A methionine sits on a helix of the target, a GIY-YIG domain-containing protein, at a site rich in charged side chains.

Target sequence: MRIRQPCVYILASGRNGTLYTGVTSNLPARIWQHRNDVVEGFSHRYQVHMLVWYEVHELMESAISREKAIKKWNRAWKLGLIEKTNPCWCDLYPDLIP

Starting binder, 75 residues: MNLDFLKDYNLYVFIDKGKEKITLEELKRFKKRDPSLAEKYGVDPDDTYFLLEKEIGDKKTRAYMDPNGNDFEIQ

A model of the two together, with the target as the first chain:
Amino acid sequence: MRIRQPCVYILASGRNGTLYTGVTSNLPARIWQHRNDVVEGFSHRYQVHMLVWYEVHELMESAISREKAIKKWNRAWKLGLIEKTNPCWCDLYPDLIP
Amino acid sequence: MNLDFLKDYNLYVFIDKGKEKITLEELKRFKKRDPSLAEKYGVDPDDTYFLLEKEIGDKKTRAYMDPNGNDFEIQ
Repeated sequence: MRIRQPCVYILASGRNGTLYTGVTSNLPARIWQHRNDVVEGFSHRYQVHMLVWYEVHELMESAISREKAIKKWNRAWKLGLIEKTNPCWCDLYPDLIP
Repeated sequence: MNLDFLKDYNLYVFIDKGKEKITLEELKRFKKRDPSLAEKYGVDPDDTYFLLEKEIGDKKTRAYMDPNGNDFEIQ
């Protein structure tokens, strides 16, 4: 897996908690930044740090498009997306680290 | 934030279906959350992204940026 891949991701404050959706081209580094409170914005203000879902894309533009769509979804759809692949709401960050 | 180093870049804001070219002054206003730009481009100023692009010879240098300046990536 390439270290720099476009990704859309969802953070949570915990199981069924507050959600934050974002886009990056370096997911391990971006999640590290969120976990260490160095990212400005919503996730910092509300302490939303746990990586619960992500999706790898070939192009930044497709990741951005997907993120804009997900942000318009109602909460039930976002929860369904997360639980389809991560029903336990496990923190996925350790899976990114070699 | 001093963004004058971007004066030679092509700058874009992502909208619902694609992207629109913007000026450096417009990018600075987006960063300050100027509400007239949100209306002009039909975007949520807290939830949009920018493309910063410069051609050097046959290659394009691209970077993407969120409204807070995070994730400034160059290809």

Every structure here is modelled, and every verdict on binding is a prediction drawn from those models rather than a measurement. Each mutant carries substitutions in the binder and is compared with the reference, the best design so far. The first reference is the starting binder, which has no reliable placement on the target.

## Mutant 1: D16W and E73G

Together, D16W in a loop and E73G in strand 5 are predicted to destabilize the complex. Both remove a negative charge, and glycine generally suits strands poorly, but neither design docks clearly enough for contacts to explain the result.

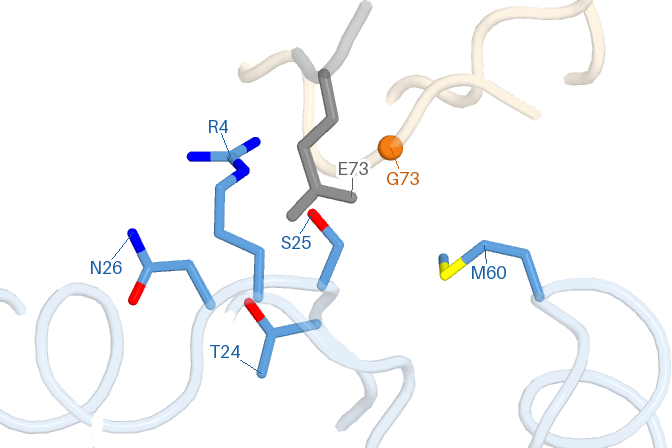
E73G near target R4, S25 and M60, with the old residue in gray, the new in orange and the target in blue. These views use one predicted model apiece and draw its polar contacts as dashes; the text counts only contacts that most of the models share.

## Mutant 2: F14Q and Y64P

Combining F14Q in strand 1 with Y64P in strand 4 gives a less stable predicted complex. Placement remains uncertain. Two aromatic rings disappear, and proline, which lacks a backbone amide hydrogen, may disturb strand pairing.

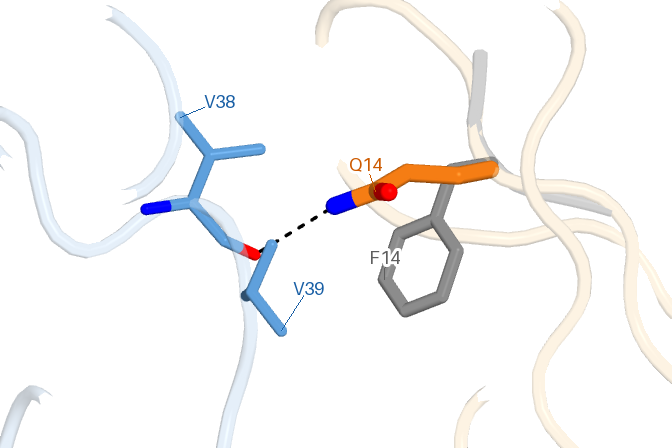
F14Q near target V38 and V39, with the old binder laid onto the new pose.

## Mutant 3: D16E, D47Y and N68K

The loop substitutions D16E, D47Y and N68K are predicted to be destabilizing. They lengthen one acid, replace another with a ring and add a positive charge. With no dependable pose, the cause is unknown.

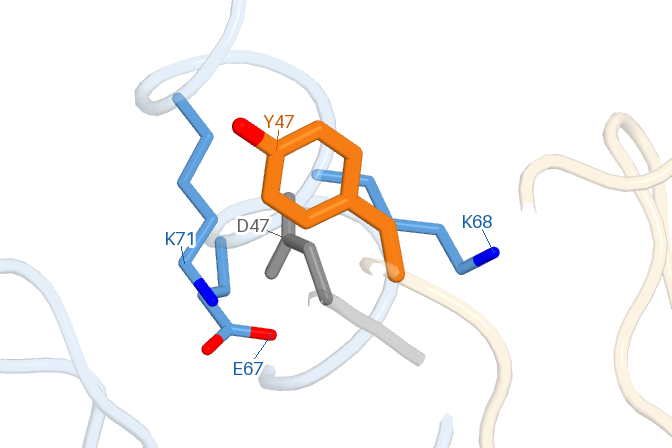
D47Y beside target E67, K68 and K71.

## Mutant 4: Y49F and F50I

With Y49F and F50I, both in strand 3, predicted stability falls. One removes a hydroxyl and the other trades a ring for a branched side chain, but there are still no trustworthy contacts to interpret.

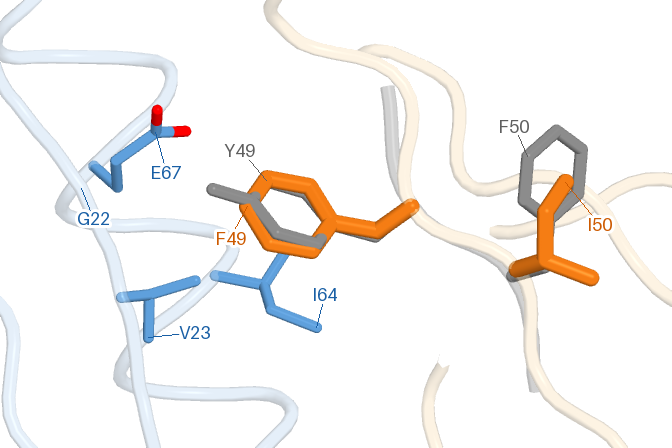
Y49F and F50I with target V23, I64 and E67.

## Mutant 5: Y49W

Y49W alone is predicted to stabilize the complex. The binder now takes a definite position, with W49 against target V23 and T24 on a strand and M60 and I64 on a helix. The broad indole probably spans this largely nonpolar patch better than tyrosine's single ring. This mutant becomes the reference.

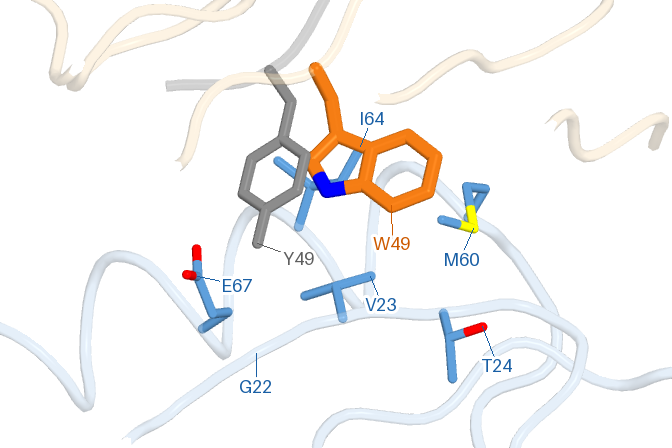
Y49W among target V23, T24, M60 and I64.

## Mutant 6: D16A

The loop substitution D16A destabilizes the modelled complex. In the reference, D16 lies against target K72 and forms a salt bridge with it. Alanine cannot pair with that charge, which may be why the pose becomes uncertain.

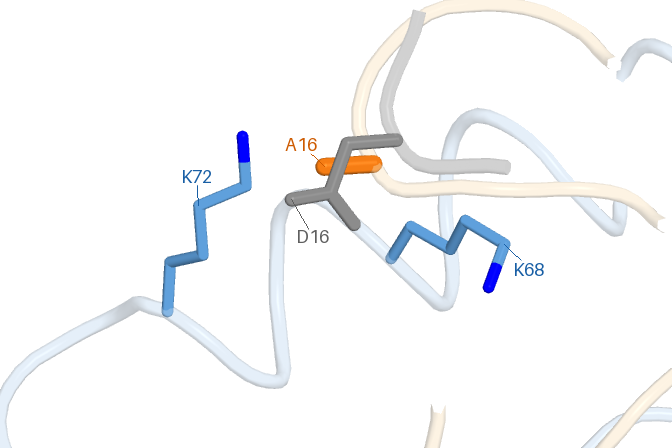
D16A near target K68 and K72.

## Mutant 7: D47W, W49A and D71H

D47W, W49A and D71H are predicted to destabilize the complex greatly. Along with the indole go two salt bridges, from loop residue D47 to target K71 and from strand 5 residue D71 to target R30. The binder no longer docks reliably, and any of these losses could contribute.

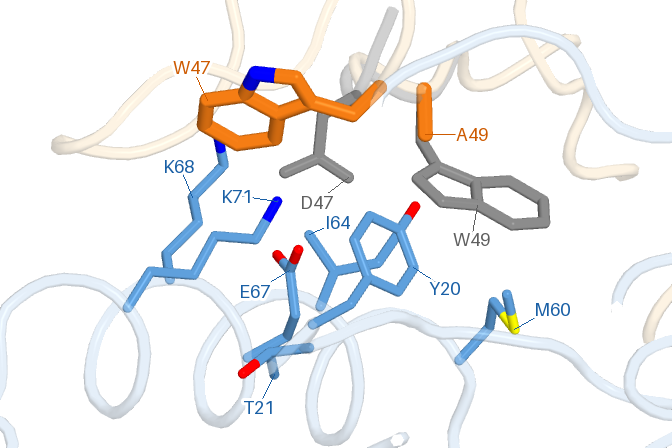
D47W and W49A, laid onto the earlier design's pose, near target M60, I64, E67 and K71.

## Mutant 8: N70D

N70D leaves predicted stability essentially unchanged. The loop asparagine has no lasting contact, and the aspartate only grazes target R30, probably too lightly to matter. Binder D46 gains a salt bridge to target R45 without evident benefit, and the substitution is not kept.

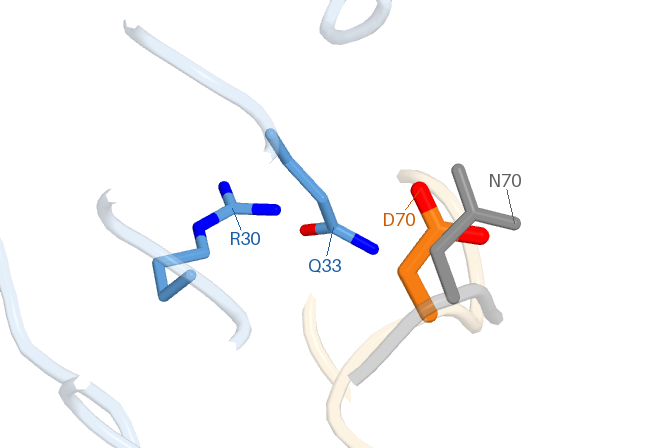
N70D near target R30 and Q33.

## Mutant 9: D47W and D71E

Pairing D47W with D71E brings a large predicted destabilization. The pose is unresolved even with W49 present. Tryptophan removes a possible repulsion from target E67 but forfeits the bridge to K71. Glutamate keeps D71's charge, yet may be too long to preserve its hydrogen bond to target T24 and bridge to R30. The two effects cannot be separated.

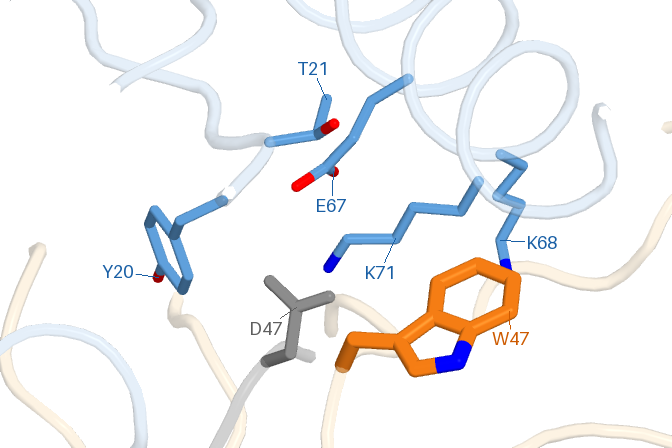
D47W with target Y20, T21, E67 and K71.

## Mutant 10: F14A and D16Y

F14A and D16Y are expected to destabilize the complex sharply. In the reference, F14 rests on target E61 and I64, while D16 pairs with target K72. Losing both the ring and the charge plausibly loosens the hold on this helix, and no clear pose remains.

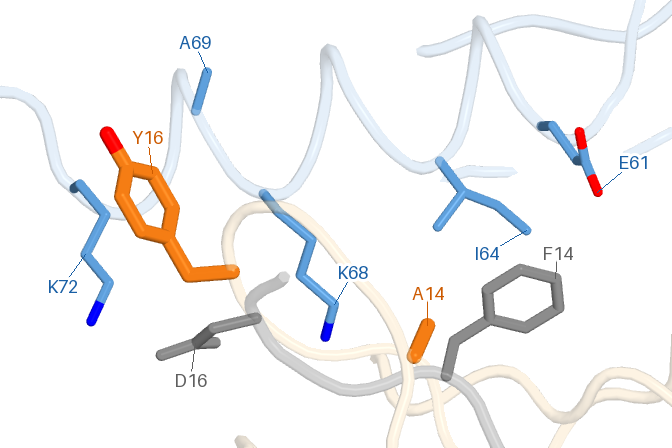
F14A and D16Y alongside target E61, I64, K68 and K72.

## Mutant 11: L52M and E73Y

L52M and E73Y are predicted to stabilize the complex greatly. Position 52, in strand 3, makes no persistent target contact before or after. E73 hydrogen-bonds to target S25, whereas Y73 lies across target P6, S25 and M60. Nearby, binder D71 gains a salt bridge and F72 a backbone hydrogen bond, both to target R4, and binder Q75 meets target L59.

Burial of nonpolar surface by the new ring is the likelier explanation, although neither substitution is tested alone. Both enter the reference.

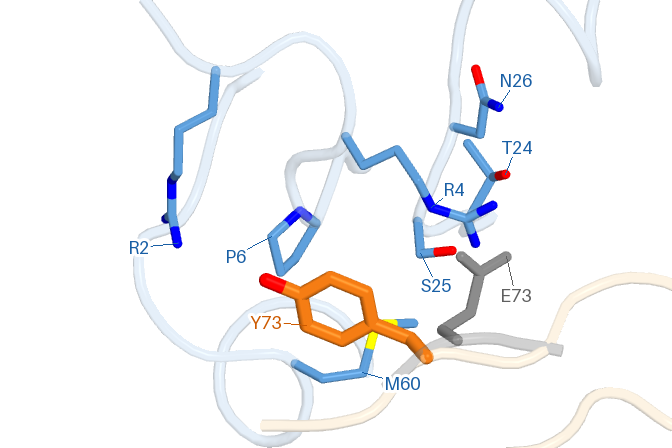
E73Y among target R4, P6, S25 and M60.

## Mutant 12: Y9F, I15T and F72L

Y9F, I15T and F72L are predicted to be neutral overall. In the loops, position 9 has no regular target partner and position 15 still only brushes target K68, although binder F14 gains a backbone hydrogen bond to that lysine. In strand 5, position 72 bonds to target R4 through its backbone, which leucine also provides. The reference stands.

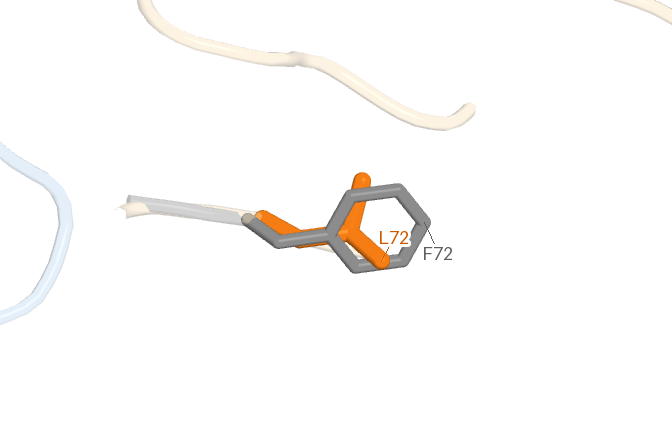
F72L, with no target residue close enough to be drawn.

## Mutant 13: I15T

On its own, I15T makes little difference to predicted stability. Threonine skims target K68 just as isoleucine does. The backbone bond from binder F14 to K68 reappears, while binder D71 loses its bridge to target R30, perhaps offsetting the gain. The reference is unchanged.

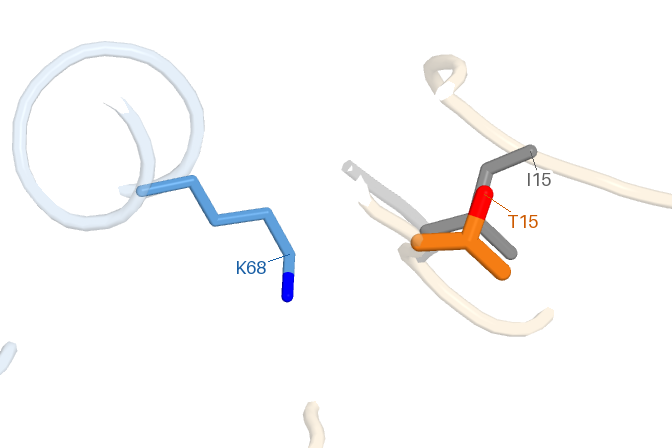
I15T next to target K68.

## Mutant 14: I15T, P67S and F72L

The combination of I15T, P67S and F72L stabilizes the modelled complex. Positions 15 and 72 keep their contacts, and loop position 67 has no sustained contact with either side chain. Binder F14 again bonds to target K68, and binder D46 now rests against target G41.

Serine may let the loop relax, but the contacts do not clearly explain the gain, and mutant 12 is an imperfect control because it also carries Y9F. All three substitutions are carried forward.

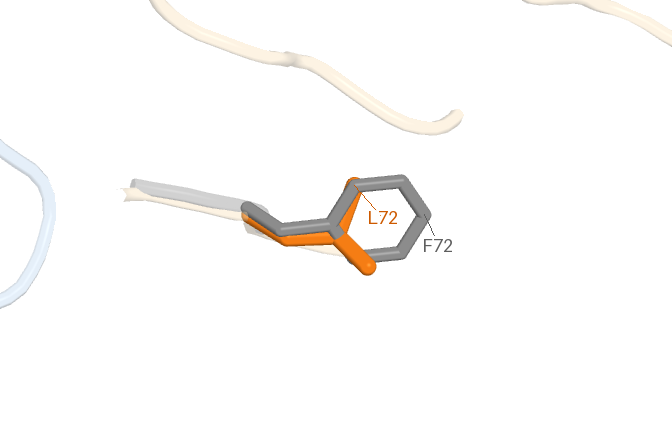
F72L in this mutant, with no target residue within drawing range.

## Mutant 15: W49H, L72Y and Y73E

With W49H, L72Y and Y73E, the predicted complex is far less stable. Its pose is no longer well defined. Histidine is smaller and more polar than tryptophan, and glutamate replaces the ring that covers target R4, P6, S25 and M60. These changes probably matter more than L72Y, since position 72 contacts the target through its backbone.

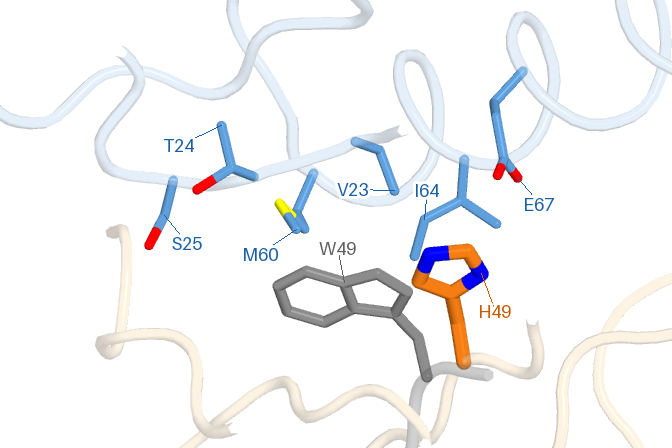
W49H near target V23, T24, M60 and I64.

## Mutant 16: F14Y and W49F

F14Y and W49F are predicted to destabilize the complex strongly. Y14 retains the old contacts and adds a hydrogen bond to target E61, but F49 reaches only target V23 and I64, giving up T24 and M60. Binder D46, D71 and Q75 also lose contacts with target G41, S25 and E58, respectively. The smaller ring at 49 is the likelier cause, though a cost from the new hydroxyl cannot be excluded.

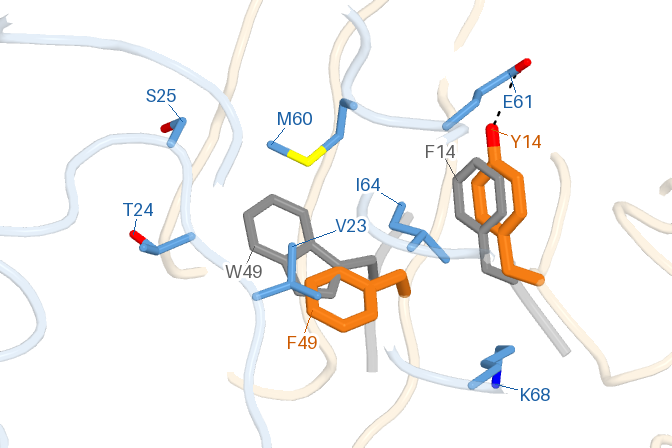
W49F and F14Y with target V23, T24, M60, E61 and I64.

## Mutant 17: W49D

W49D causes a steep drop in predicted stability. A short, charged side chain replaces the indole on target V23, T24, M60 and I64, and the binder loses its defined position. Aspartate probably covers too little of the patch and is costly to remove from water.

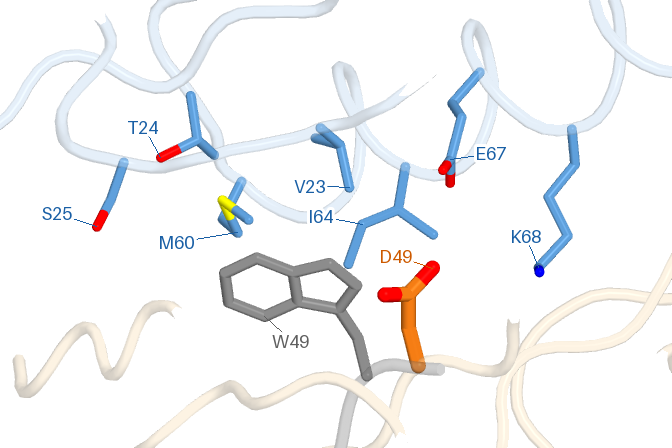
W49D near target V23, T24, M60, I64 and E67.

## The resulting design

The best design is mutant 14, which differs from the start by I15T, Y49W, L52M, P67S, F72L and E73Y. Its interface is confidently modelled, and its complex is predicted to be far more stable than the starting one.

Final sequence: MNLDFLKDYNLYVFTDKGKEKITLEELKRFKKRDPSLAEKYGVDPDDTWFLMEKEIGDKKTRAYMDSNGNDLYIQ

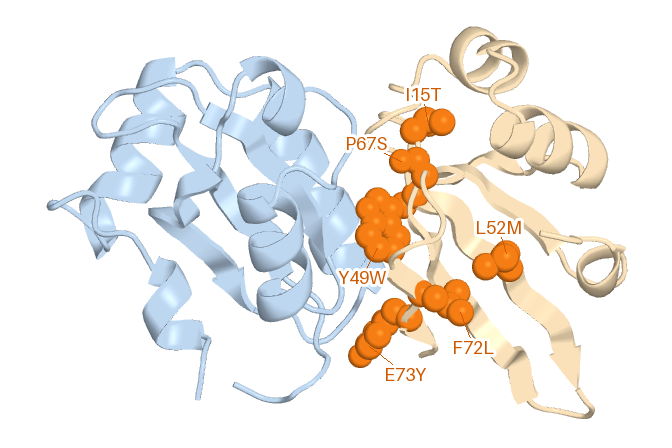
The final complex, with the target pale blue, the binder pale orange and side chains that differ from the start as orange spheres.

## What the target wants

The predictions favor aromatic side chains around target M60 and I64. The clearest preference is for tryptophan at binder position 49, where it also reaches target V23 and T24. Tyrosine at 73 and phenylalanine at 14 extend the packing, though their support comes from combined substitutions, and binder Y64 also lies against target M60 and E61.

Around this core, the models favor aspartates facing the target's basic residues: D16 beside K72, D46 with R45, D47 with K71, D66 with R30, and D71 with R4 and R30. Of these, only D16 is tested alone. Binder K19 supplies the opposite charge for target E61, while positions 15 and 72 tolerate modest changes.

The changes to avoid, by these predictions, are shrinking or charging position 49, stripping away the neighboring rings, and replacing the aspartates at 16, 47 and 71.